The binder, a nanobody, covers a patch of a bacterial ribosome-associated protein made up of a short helical stretch, an acidic strand and the neighbouring loops. Structures and effects on binding alike are a model's estimates, not measured results.

Target sequence: MSEAEERPNEGETIQLDKFLKLADLAESGGAAKHLVRSGAIRVNGEVETRRGRKLKHGDVVNVNGEDFVIETTPDTGEADEEAPES

Starting binder: QVQLQESGGGLVQSGGSLRLSCAASRNFGSSYKMGWYRQAPGNQRELVASIDNYGFIVYVDSVKGRFTISRDIAENTVYLQMNSLNPEDTAVYYCKGSDLSGDSSDDYWGKGTQVTVSS

Numbering runs sequentially along each chain, not by an antibody scheme. Every swap is made in the binder and compared with the current lead, initially the starting design.

Is Ser50Pro predicted to bind better, worse or the same as the starting design?

Prediction: Better. In CDR2, Ser50 rests against target Leu22 and hydrogen-bonds to its backbone. Proline gives up the bond but keeps the packing, and binder Asp52 now meets Leu22 too. A nonpolar ring may suit the leucine's surroundings. The swap carries forward.

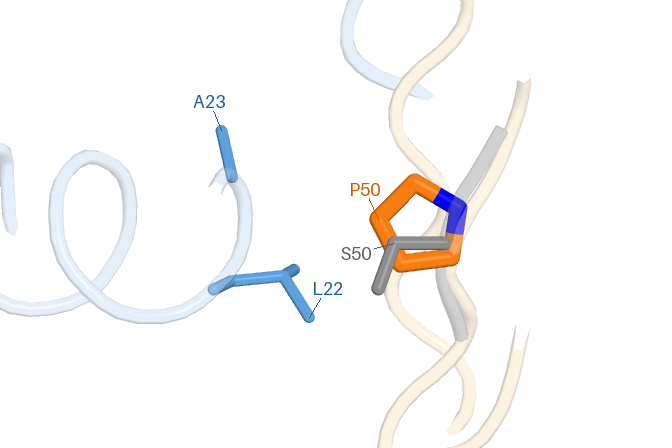
Ser50Pro beside target Leu22 and Ala23, with the old side chain gray, the new one orange and target residues blue. Here and below, any dashes link polar atoms that lie close in one sampled model; some don't hold up in repeat predictions, and the text doesn't count them.

Is modelled binding preserved, improved or reduced following Lys33Ala?

Prediction: Greatly reduced. Lys33, in CDR1, forms a salt bridge with target Asp24, hydrogen-bonds to the Lys21 backbone and lies against Leu22. Alanine only grazes Leu22, and binder Tyr59 loses its backbone bond to target Val69. The lysine's charge and reach probably anchor the interface.

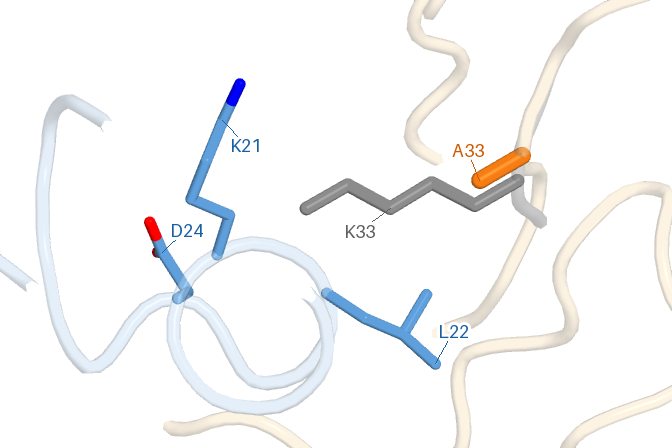
Lys33Ala with target Lys21, Leu22 and Asp24.

How does Tyr59Phe compare with the current lead in predicted affinity?

Prediction: It falls short. Both CDR2 residues make a backbone hydrogen bond with target Val69 and sit against Glu71. The contacts do not explain the loss, though a hydroxyl may be welcome beside an acidic strand.

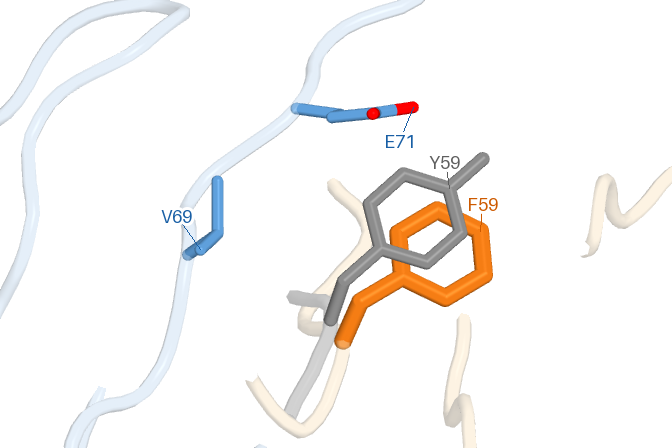
Tyr59Phe with target Val69 and Glu71.

Does computed binding rise after Asp52Asn + Asp103Tyr?

Prediction: Yes, it rises. In CDR2, Asp52 packs against target Leu22, whereas asparagine just brushes Leu22 and Ile14. Position 103, in CDR3, makes no lasting contact either way. Shedding negative charge may help against an acidic target, but neither swap can be credited alone. Both carry forward.

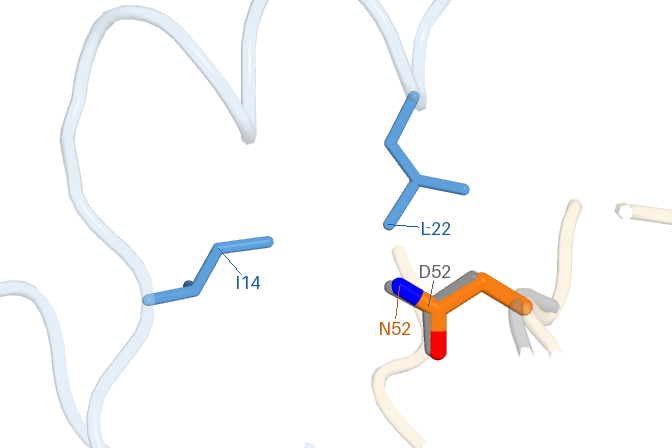
Asp52Asn with target Ile14 and Leu22.

Is Phe56Arg + Val58Ile likely to hurt the interaction?

Prediction: Yes, severely. In CDR2, Phe56 lies across target Glu12, Thr13, Ile14 and Thr72, while Val58 nestles against Phe19, Leu22 and Phe68. The candidate cannot be placed reliably, so its contacts are unknown. Either swap could disturb this packing.

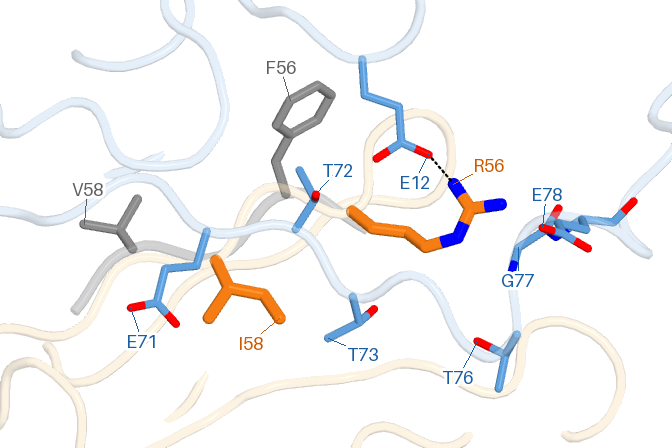
Phe56Arg + Val58Ile near target Glu12, Glu71, Thr72 and Thr76.

Is Pro50Ile expected to bind better, worse or the same as the current lead?

Prediction: Better. Isoleucine retains proline's contact with target Leu22, and binder framework residue Asp61 gains one with target Val69. The branched side chain may fit the leucine more snugly. Ile50 carries forward.

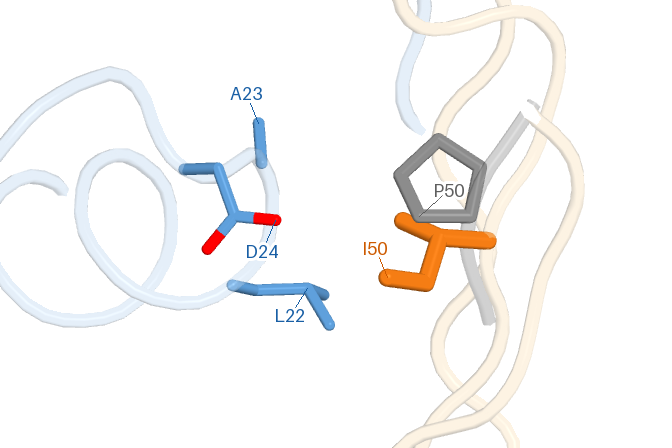
Pro50Ile with target Leu22, Ala23 and Asp24.

With Ile50 in place, is modelled binding preserved, improved or reduced following Lys33Ala?

Prediction: Greatly reduced. Alanine touches target Leu22 but cannot replace the salt bridge to Asp24 or the hydrogen bonds to the Lys21 and Leu22 backbones. The binder shifts, and its Tyr37 loses a hydrogen bond to Asp24. The swaps adopted so far do not appear to make the lysine dispensable.

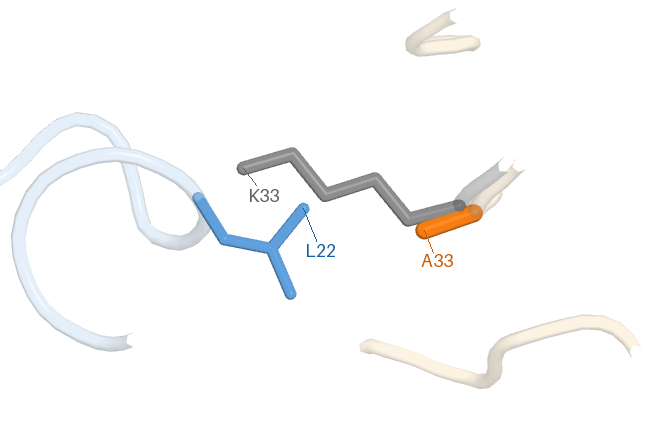
Lys33Ala beside target Leu22, with the old binder laid onto the new pose.

How does Phe56Leu compare with the current lead in predicted affinity?

Prediction: It falls far short. Leucine keeps target Ile14 and Thr72 and picks up Leu22, but loses the ring's contacts with Glu12, Thr13 and Thr76. Binder Val58 also lets go of Leu22. A broad, flat side chain seems needed to span these loops.

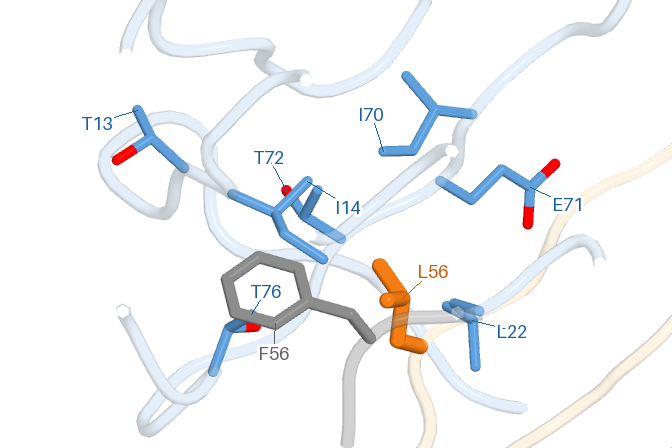
Phe56Leu among target Thr13, Ile14, Leu22, Thr72 and Thr76.

Does computed binding rise after Tyr59His?

Prediction: No, it stays about flat. Histidine keeps the backbone bond to target Val69 and the contact with Glu71, adding packing on the former and a hydrogen bond to the latter. Binder Lys64, however, leaves Val69. Given the phenylalanine result, a ring with a polar group may be what suits this position. The current lead keeps Tyr59.

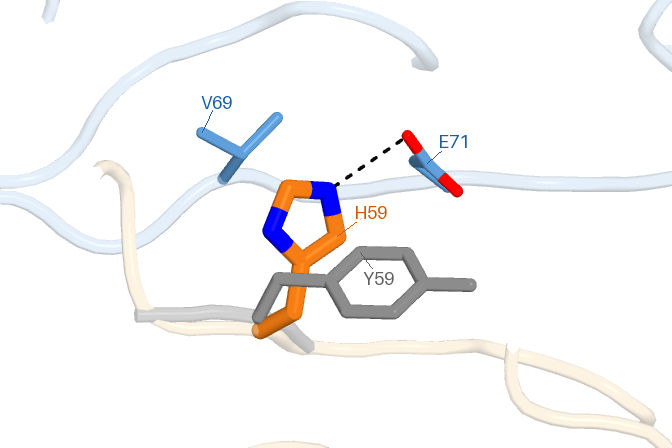
Tyr59His with target Val69 and Glu71.

Is Ile50Lys likely to hurt the interaction?

Prediction: No, it probably stays about the same. Lysine still lies against target Leu22 and adds a salt bridge to Asp24. Meanwhile, binder Lys33 loses its bond to the Leu22 backbone and binder Tyr37 stops packing on Asp24. Gains and losses may cancel, and Ile50 stays.

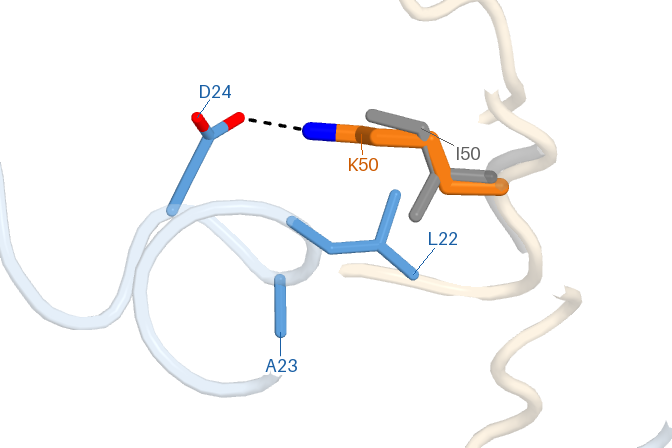
Ile50Lys with target Leu22, Ala23 and Asp24.

Is Asn52Val + Val58Met predicted to bind better, worse or the same as the current lead?

Prediction: Much worse. Asn52 and Val58 both press on target Leu22 in the current lead. Val52 hardly reaches it, and Met58 retains only target Phe19 and Phe68. Binder Ile50 also leaves Leu22, and binder Lys33 loses its bond to the target's Lys21 backbone. A loosened grip on the helix is a plausible cause, with neither swap singled out.

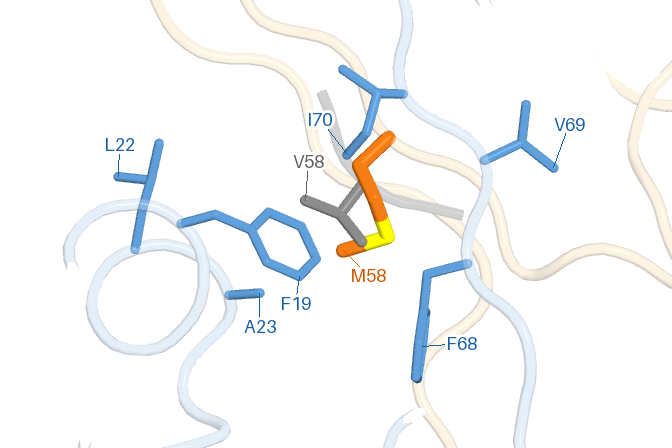
Val58Met with target Phe19, Leu22, Ala23 and Phe68.

Is modelled binding preserved, improved or reduced following Asn52Trp?

Prediction: Greatly reduced. Tryptophan touches target Leu22 as asparagine does, but the binder moves. Its Val58 comes off Leu22, and its Lys33 no longer bonds to the target's Lys21 backbone. The large ring probably crowds the site.

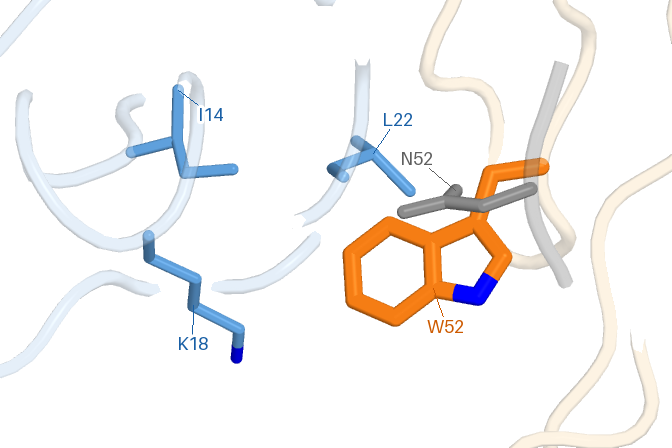
Asn52Trp with target Ile14, Lys18 and Leu22.

How does Phe56Tyr + Ile57Thr compare with the current lead in predicted affinity?

Prediction: It falls far short. Tyr56 hydrogen-bonds to target Glu12 and keeps Ile14 and Thr72, but loses Thr13 and Thr76. Next door in CDR2, Thr57 keeps the backbone pairing with target Glu71 while trading isoleucine's packing for another hydrogen bond. The pose shifts. The new bonds seem not to repay the lost packing, though either swap could be responsible.

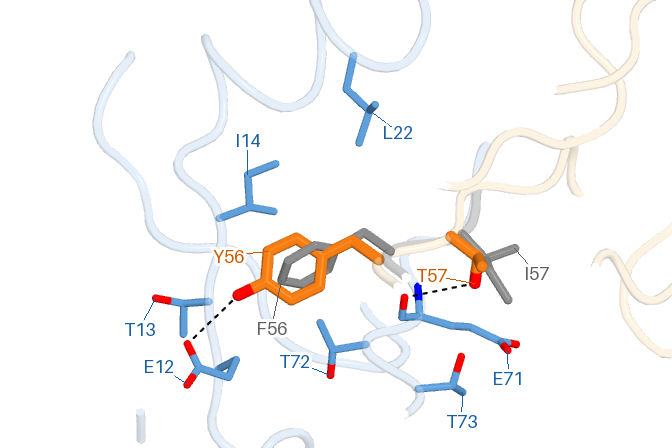
Phe56Tyr + Ile57Thr with target Glu12, Ile14, Glu71 and Thr72.

Does computed binding rise after Lys33Phe?

Prediction: No, it falls sharply. The ring contacts target Ile14 and Leu22 but forfeits the salt bridge to Asp24 and the bonds to the helix backbone. The binder repositions, breaking the hydrogen bond from its Tyr37 to Asp24. Bulk appears no substitute for lysine's charged tip.

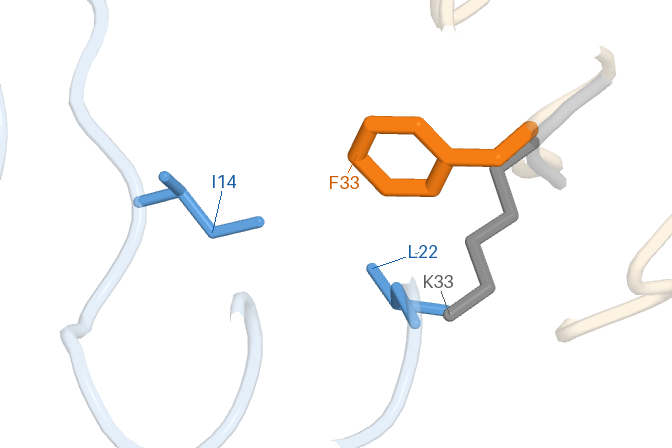
Lys33Phe beside target Ile14 and Leu22, with the old binder laid onto the new pose.

Is Ile50Leu likely to hurt the interaction?

Prediction: Yes, badly. Leucine keeps target Leu22 and adds Ala23, while binder Asn52 loses touch with Leu22. These small changes hardly explain so large a drop. Since lysine is tolerated and leucine is not, shape may matter more here than hydrophobicity.

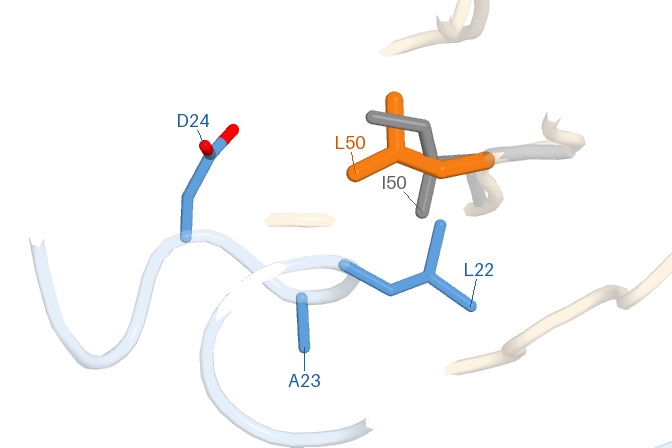
Ile50Leu with target Leu22, Ala23 and Asp24.

Is Ile50Ser expected to bind better, worse or the same as the current lead?

Prediction: Much worse. Serine still touches target Leu22 and restores the original hydrogen bond to its backbone, but binder Lys33 loses its own bond there. The pose shifts, and binder Asp61 slips off target Val69. Serine may be too small to hold the arrangement that isoleucine supports.

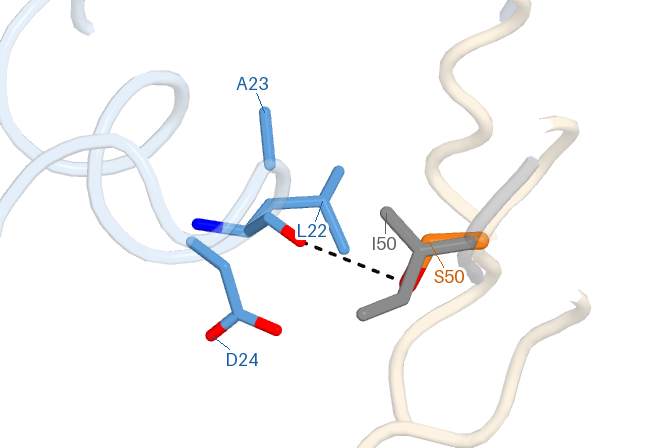
Ile50Ser with target Leu22, Ala23 and Asp24.

The best design overall carries Ser50Ile + Asp52Asn + Asp103Tyr. It is predicted to bind far better than the start, with a confidently modelled interface.

Final binder: QVQLQESGGGLVQSGGSLRLSCAASRNFGSSYKMGWYRQAPGNQRELVAIINNYGFIVYVDSVKGRFTISRDIAENTVYLQMNSLNPEDTAVYYCKGSDLSGYSSDDYWGKGTQVTVSS

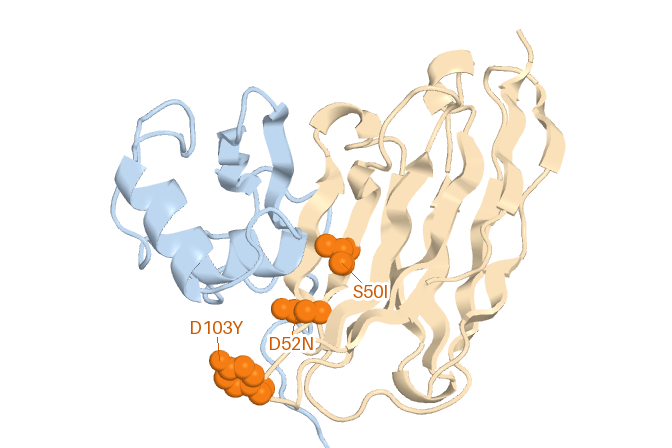
The final complex, with the target pale blue, the binder pale orange and side chains that differ from the start as orange spheres.

The predictions favor a binder that encloses target Leu22 and meets the charge of Asp24. Binder Lys33 does both, with Tyr37 and Lys96 also engaging Asp24. Around the leucine, the favored binder residues are isoleucine or lysine at 50, a modest side chain such as asparagine at 52, and valine at 58, although that last position is never varied alone. Binder Phe56 spans the target's loops. Backbone bonds from binder positions 57, 59 and 61 pair with target Glu71, Val69 and Asp67, and a ring with a polar group, tyrosine or histidine, is preferred at 59. Less negative charge on the binder may also help.

The predictions disfavor replacing Lys33 with a nonpolar residue, trading Phe56 for leucine, crowding position 52, or putting leucine or serine at 50. An added hydrogen bond or salt bridge brings no predicted gain in the candidates that give up existing contacts for it.